Client: One isoleucine on the target meets my nanobody through both its side chain and its backbone. What does the surface around it want? The target is an HPt domain-containing protein from Bacteroidota.

Target sequence: MEYTIFKPEYLLSISGGDREIMAEIAGIFGNQVPEFLTGMKNLLKEEKYPELGLLAHKAKGSVTVLGMDETAKMLKEFELLAKGGEQKERYEGFIAVFEADSARVMEEVNDYLGKNI

Starting nanobody: QVQLQESGGGLVQAGDSLRLSCTTSGSISRIISVGWFRQAPGEEREFGASIGRNGNANYADSVKGRFTISRDNAKNTVYLQMNSLKAEDTAVYYCAAYVLLPDLDFILEIYWGQGTQVTVSS

A model of the two together, with the target as the first chain:
């Protein structure tokens, strides 16, 4: 499987290459994604833009662990725009990209961990 | 809370060896790995080596074969053995401890030491 979003270098550095640690981290990320998505969608619906920006900031921290560099850049932009209440018409798009990238990265990480016994 | 104390830095000549130590204290039961990073003047901090709680080690390509990371669990200390030192190894070396967070703020938190200077003269 070719990896388009996952970059293993950071995960290797923080785990020492320990497969059990890498799997634990991947599992935590997988559990966080639904929480982030539900939270982002609710905060957008409730027009709570500073809180939405804070949640994007937290999501950025999580995607960085899996080397999702472009997703992290997008979430930084989302964070700053939301904290200022600017360009609100783009917010649904940022959330959609985060959802798609997160689904894809979980496939890539699971493939990676399955090959590295 | 985790505290890290580095030691073992100094001034050496090219070709020499040094051993750095990183002693962890505080809430150490949640540490999943300890790593060494380095930062040369005007550059970003870069990964050197790390060791997981099961003893597996990972190395940056620039140090592979010359540096060895190891752990003494009885002393809560991680060592970086640096052999065949080169002028380009001159940097402040930082120890980092990685902790998985029990809540949903972030997957992990990084605790840093204060750094120890390594200077390699030619």
């Amino acid at each position: 499987m070719e990896y388009t979003i996952f970059k293993p270098e950071y995960l290797l550095s923080i785990s020492g290459g320990d497969r059990e640690i890498m799997a634990e981290i991947a599992g935590i990320f997988g559990n966080q994604v639904p929480e982030f998505l539900t939270g982002m969608k609710n905060l957008l619906k409730e027009e709570k833009y500073p809180e939405l920006g804070l949640l994007a900031h937290k999501a950025k921290g999580s995607v960085t662990v899996l080397g999702m560099d472009e997703t992290a850049k997008m979430l930084k932009e989302f964070e700053l725009l939301a904290k200022g209440g600017e360009q609100k018409e783009r917010y649904e798009g940022f959330i959609a990209v985060f959802e798609a990238d997160s689904a894809r990265v979980m496939e890539e990480v699971n493939d990676y961990l399955g090959k590295n016994i | 809370q985790v505290q890290l104390q580095e030691s073992g830095g100094g001034l050496v000549q090219a070709g020499d060896s040094l051993r750095l130590s990183c002693t962890t204290s505080g809430s150490i039961s949640r540490i999943i790995s300890v790593g060494w990073f380095r930062q040369a003047p005007g550059e970003e901090r870069e990964f050197g080596a790390s060791i997981g709680r099961n003893g597996n080690a990972n190395y940056a390509d620039s140090v592979k074969g010359r540096f060895t990371i190891s752990r003494d669990n009885a002393k809560n200390t991680v060592y970086l053995q640096m052999n065949s030192l080169k002028a380009e190894d001159t940097a402040v070396y930082y120890c980092a401890a990685y902790v998985l967070l029990p809540d949903l703020d972030f997957i992990l938190e990084i605790y840093w030491g204060q750094g120890t200077q390594v200077t390699v003269s030619s």

Consultant: That is I14, on a largely helical surface beside the G16–D18 loop. Numbering is sequential along each chain, with no antibody scheme. Every structure and binding effect here is computed, not measured.

Client: The first round is I51→F/N56→Q/L104→I/D105→E. Binder I51 grazes target G16, N56 rests on D18, L104 lies against Q32 and E35, and D105 forms a salt bridge with K58.

Consultant: The set is predicted to impair binding. Binder F51 has no steady contact, Q56 and I104 only brush the target, and E105 touches K58 without the salt bridge. Several small losses probably add up.

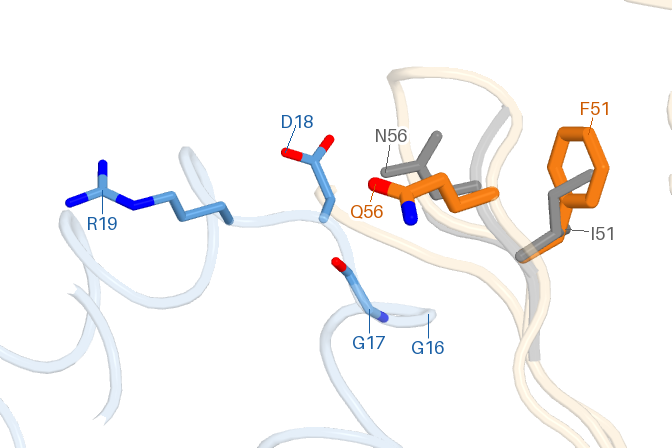
Binder N56→Q/I51→F near target G16, G17, D18 and R19, with old side chains gray, new ones orange and target residues blue. These views use one predicted model apiece and draw its polar contacts as dashes; a bond that most other predictions lack is treated as absent in the text.

Client: And S50→G/L108→S? Binder S50 hydrogen-bonds to the backbone of target S13 and G16, while L108 leans on I14.

Consultant: It is far less likely to bind, by the model, and has no reliable placement. Glycine lacks the bonding hydroxyl and serine offers little hydrophobic cover, so either could be responsible.

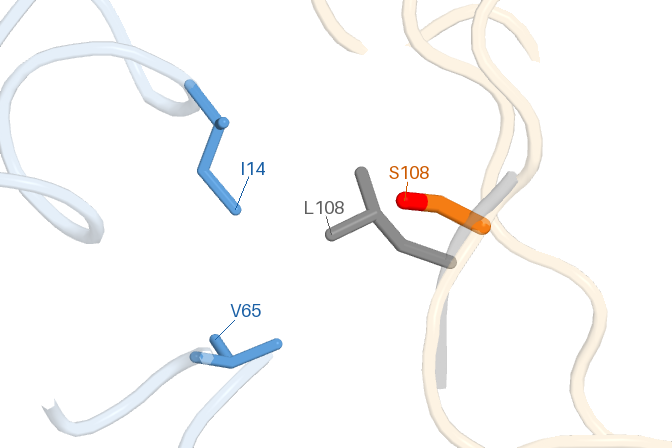
Binder L108→S beside target I14 and V65.

Client: What about L100→K/F106→S? Binder L100 sits against target E24, I25 and I28; F106 skims Q32.

Consultant: The calculation strongly disfavors it and settles on no clear pose. Lysine might pair with target E24, but a charge against the isoleucines is probably costly.

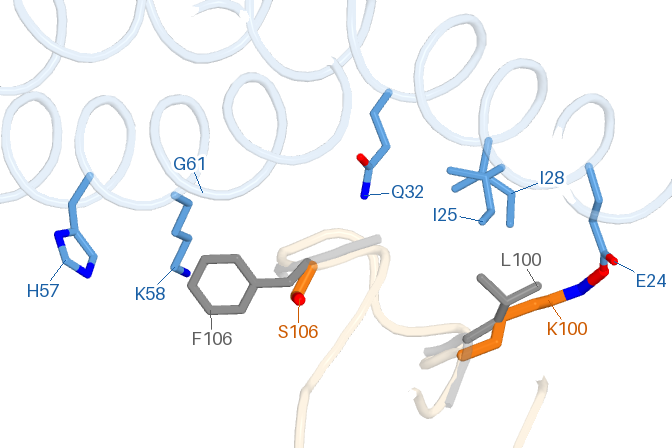
Binder L100→K/F106→S with target E24, I25, I28 and Q32.

Client: Next is N56→Y/A57→N/F106→Y/L108→K. Binder N56 touches target D18 and L108 touches I14, while A57 and F106 just reach G16 and Q32, respectively.

Consultant: This is a much poorer predicted binder, with no trustworthy pose. Lysine beside hydrophobic target I14 is a plausible cause, though the other swaps may contribute.

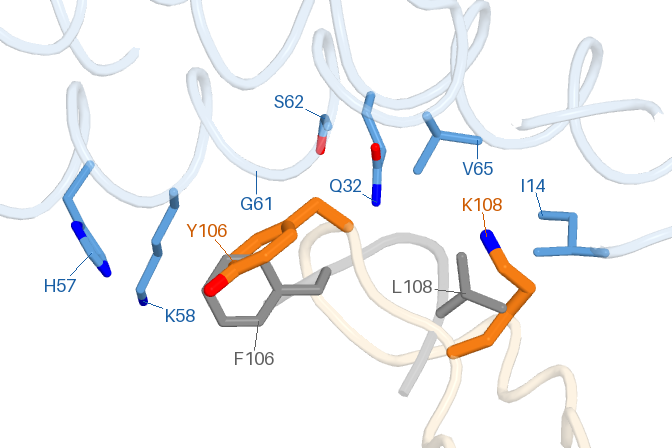
Binder F106→Y/L108→K near target I14, Q32 and V65.

Client: How does R53→L/N56→V fare? Binder R53 lies on target I21 and forms a salt bridge with E24; N56 meets D18.

Consultant: It is predicted to destabilize the complex severely, leaving the arrangement uncertain. Hydrophobic side chains replace polar ones beside the target's acids, which likely suits them poorly.

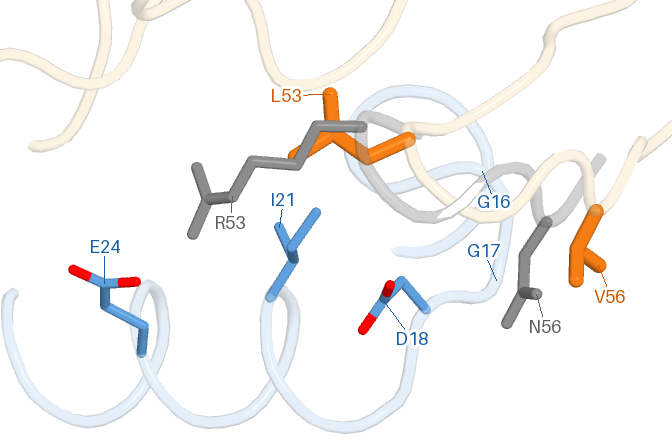
Binder N56→V/R53→L near target D18, I21 and E24.

Client: Consider S50→L/L100→F. Binder S50 bonds to the backbone of target S13 and G16, and L100 covers E24, I25 and I28.

Consultant: The pair is predicted to impair binding badly, and no convincing pose emerges. Leucine cannot replace serine's hydrogen bonds, and both larger side chains may crowd the interface.

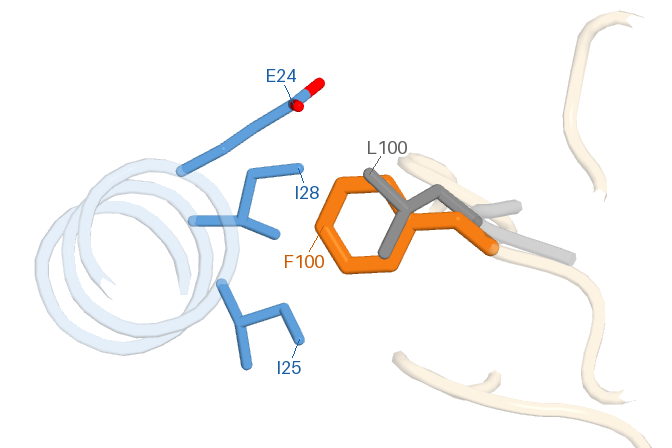
Binder L100→F against target E24, I25 and I28.

Client: Then R53→G/F106→T, where binder R53 meets target I21 and E24, and F106 grazes Q32?

Consultant: It is heavily disfavored by the calculation, with no dependable placement. Glycine gives up arginine's charge and packing and may loosen CDR2, though threonine's share is unknown.

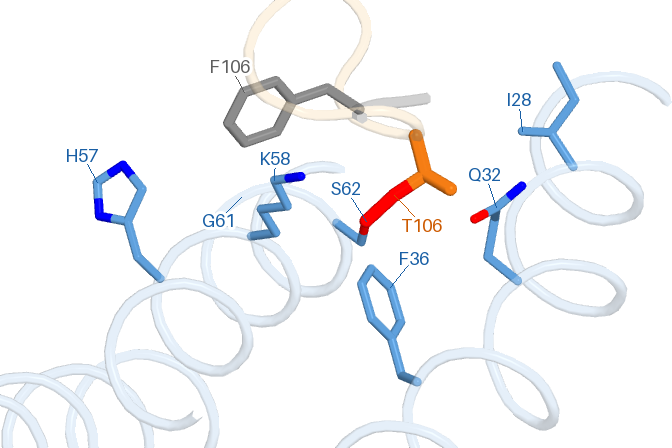
Binder F106→T near target Q32, G61 and S62.

Client: What of R53→Q/N54→Q/Y98→K/D105→R? Binder R53 and D105 pair with target E24 and K58, respectively; N54 hydrogen-bonds to D18 and E20, and Y98 rests on I14.

Consultant: By the model, it is much less likely to bind, and its pose is unresolved. Both salt bridges become impossible, and arginine could repel target K58, but no single cause is isolated.

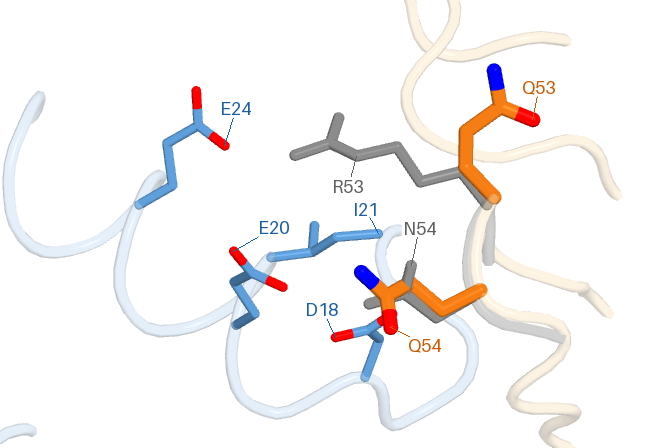
Binder N54→Q/R53→Q, overlaid on the earlier design's pose, with target D18, E20, I21 and E24.

Client: And S33→I/I110→L? Binder S33 hydrogen-bonds to the backbone of target I14, and I110 brushes Y10.

Consultant: That gives a far poorer predicted binder that cannot be placed with confidence. Trading serine's hydroxyl for branched bulk seems likelier to matter than the conservative leucine swap.

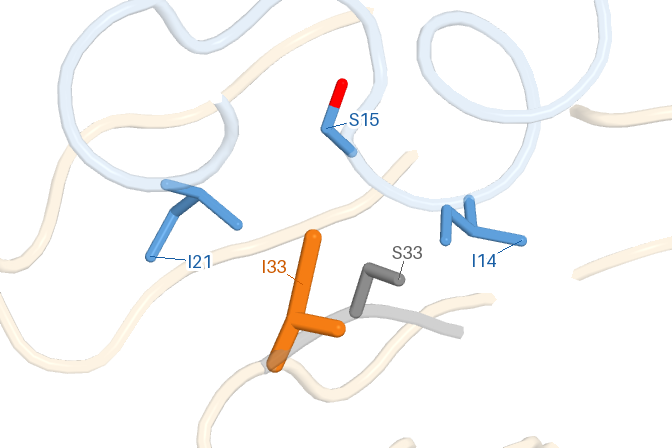
Binder S33→I beside target I14, S15 and I21.

Client: Now I32→T/N58→I. Binder I32 contacts target I21, and N58 contacts G16.

Consultant: These are predicted to destabilize the complex, so the starting design remains the current lead. Binder T32 keeps target I21 and bonds to the I14 backbone, I58 covers G16 and G17, and binder N56 loses D18. That loss may contribute, but the contacts do not clearly explain the result.

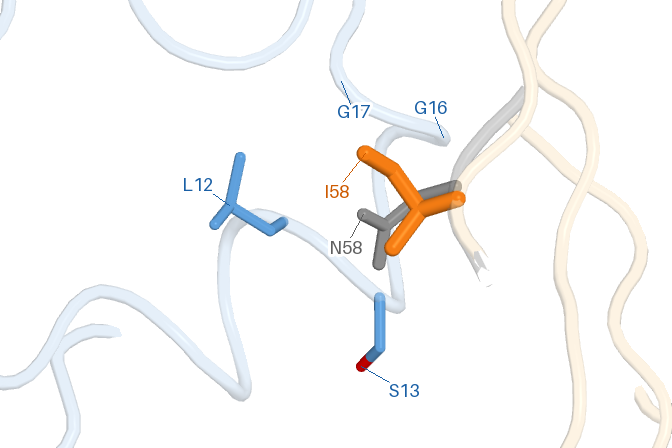
Binder N58→I near target L12, S13, G16 and G17.

Client: What happens with N56→S/F106→A? Binder N56 rests on target D18, and F106 skims Q32.

Consultant: The pair is predicted to improve binding and becomes the current lead. Both new residues keep those contacts, and binder R53 gains a backbone hydrogen bond to target D18. Smaller side chains may let the loops settle closer, though neither swap is tested alone.

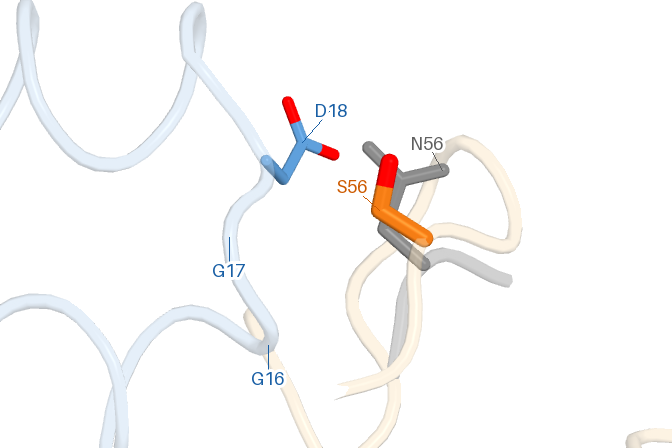
Binder N56→S beside target G16, G17 and D18.

Client: On that lead, what about N58→Y/P102→R? Binder N58 now touches target L12 and G16, while P102 lies on I28.

Consultant: The calculation favors it, so both swaps carry forward. Binder Y58 spreads over target L12, S13 and G16; R102 keeps I28 and adds a salt bridge to E24. A flat ring probably suits the exposed backbone around glycine, while arginine can span hydrophobic and acidic neighbors.

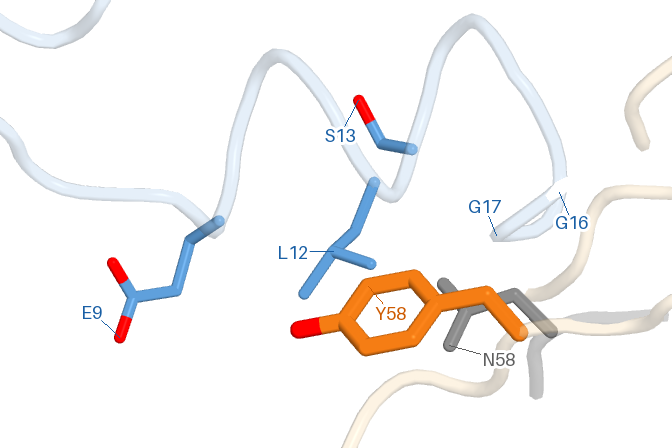
Binder N58→Y with target L12, S13 and G16.

Client: Next comes Y98→F/L101→R/D103→G/I107→L. Binder Y98 rests on target I14, L101 grazes I28, D103's backbone bonds to Q32, and I107 nestles among I28, F29, Q32, S62 and V65.

Consultant: This is a better predicted binder and takes over as the current lead. Binder F98 and G103 keep those contacts, and R101 stays peripheral. Binder L107 sits against target I25, I28, F29 and S62, with a backbone bond to S62. Binder L104 trades target Q32 for L55, and D105's backbone bonds to Q32 and S62. Flexible glycine and leucine's different branching may together reseat CDR3.

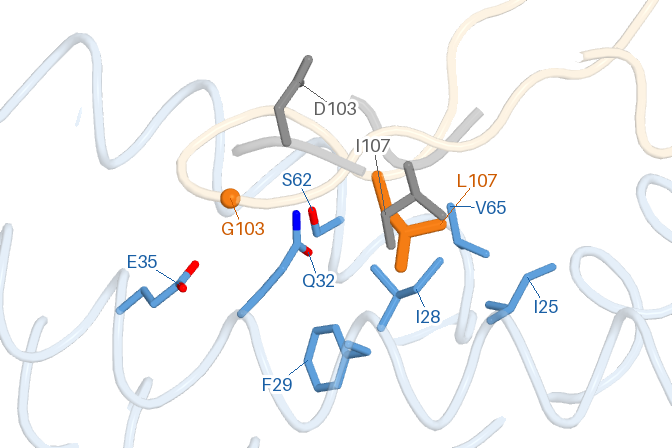
Binder I107→L/D103→G near target I25, I28, F29, Q32 and S62.

Client: How about N54→Q/L104→I? Binder N54 touches target D18 and bonds to it through side chain and backbone; L104 lies against E35, F36 and L55.

Consultant: The variant is less likely to bind, by the model. Binder Q54 bonds to target E20 instead, and I104 trades L55 for Q32. Binder S56 gains a bond to target G16, but R53 and D105 lose their backbone bonds. Even similar side chains seem able to shift both loops.

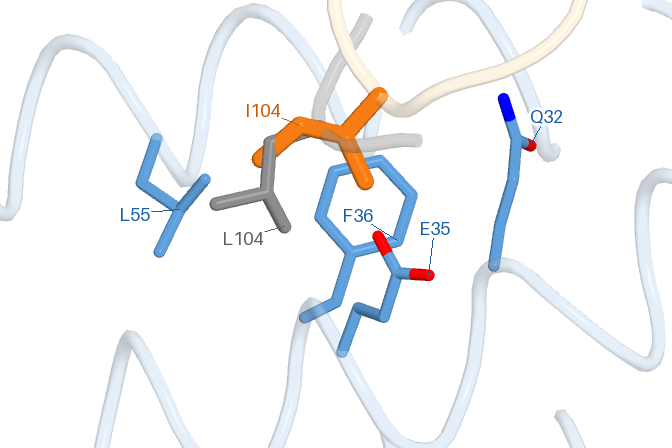
Binder L104→I with target Q32, E35, F36 and L55.

Client: And A57→G/F98→Y/L104→T/D105→W? Binder A57 bonds backbone to backbone with target G16, F98 rests on I14, L104 covers E35, F36 and L55, and D105's backbone bonds to Q32 and S62.

Consultant: It is predicted to impair binding sharply. Binder G57 and Y98 keep those contacts, but T104 only brushes target Q32. Binder W105 covers target E35, F36, L55 and K58 yet loses the S62 bond, and A106 leaves G61. Binder S56 gains bonds to the target loop as N54 loses one. Tryptophan apparently cannot make up for leucine's lost fit.

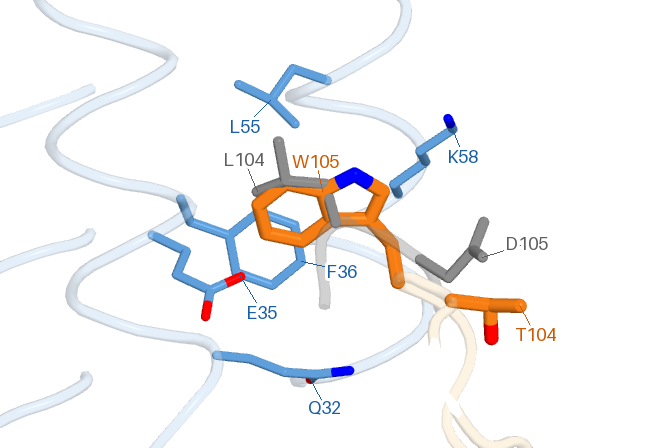
Binder D105→W/L104→T near target E35, F36, L55 and K58.

Client: What about S50→H/L108→S? Binder S50 still bonds to the backbone of target S13 and G16, and L108 now contacts Y10, I14 and V65.

Consultant: The calculation strongly disfavors it, yielding no credible pose. Histidine may be too large for serine's place, and shrinking leucine likely uncovers a hydrophobic patch.

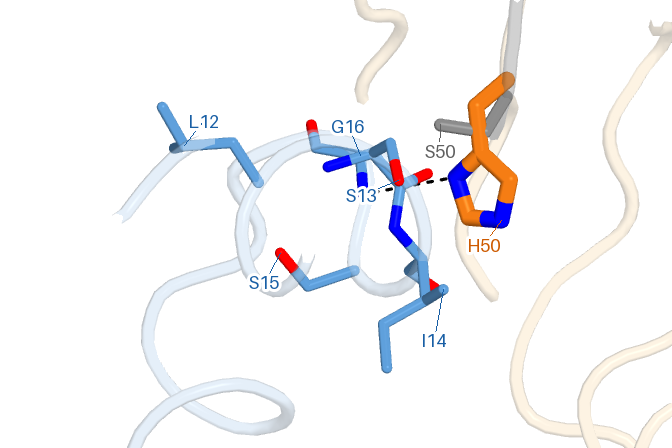
Binder S50→H beside target S13, I14 and G16.

Client: Then L104→G/A106→F? Binder L104 sits against target E35, F36 and L55, and A106 against G61.

Consultant: They are predicted to destabilize the complex greatly. Binder G104 and F106 barely reach the target, and G103 and D105 lose their backbone bonds to target Q32. Binder S56 also leaves target D18, although R102 adds packing on E24. Removing leucine while restoring a bulky ring probably unseats CDR3.

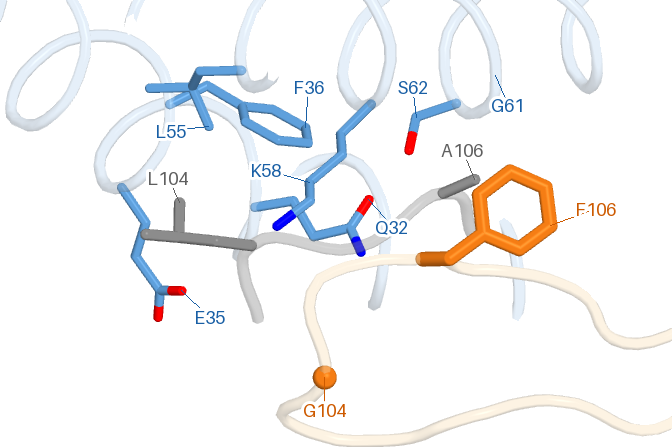
Binder A106→F/L104→G near target Q32, F36, L55 and G61.

Client: Which design comes out best overall?

Consultant: The current lead, carrying N56→S/N58→Y/Y98→F/L101→R/P102→R/D103→G/F106→A/I107→L. It is a far better predicted binder than the start, with a confidently modelled interface.

Final nanobody: QVQLQESGGGLVQAGDSLRLSCTTSGSISRIISVGWFRQAPGEEREFGASIGRNGSAYYADSVKGRFTISRDNAKNTVYLQMNSLKAEDTAVYYCAAFVLRRGLDALLEIYWGQGTQVTVSS

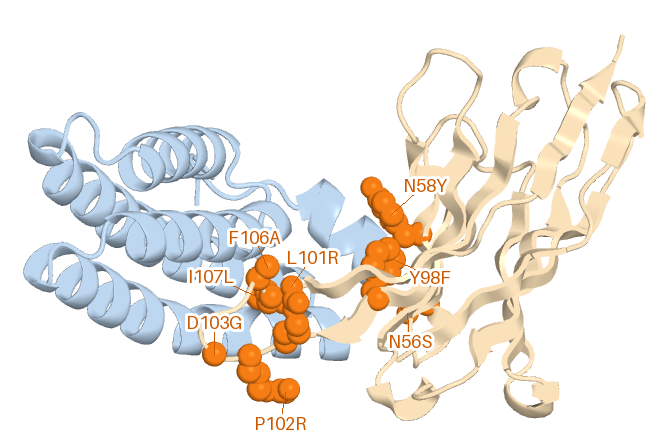
The whole final complex, with the target pale blue, the binder pale orange and side chains that differ from the start as orange spheres.

Client: So what does this target want?

Consultant: The predictions favor hydrophobic side chains along its helices: binder F98 and L108 on target I14, L100 and L107 around I25 and I28, and L104 against F36 and L55. Binder R102 supplies a positive charge for target E24, and small A106 fits against G61.

Around the target's loop, they favor small hydrogen-bonding serines at binder 33 and 50, with Y58 lying over target G16. Binder R53, N54 and S56 meet target D18.

They disfavor variants with lysine at binder 98, 100 or 108, bulk at 33 or 50, or replacements for R53 or L104. Since every swap comes with others, these preferences remain inferences.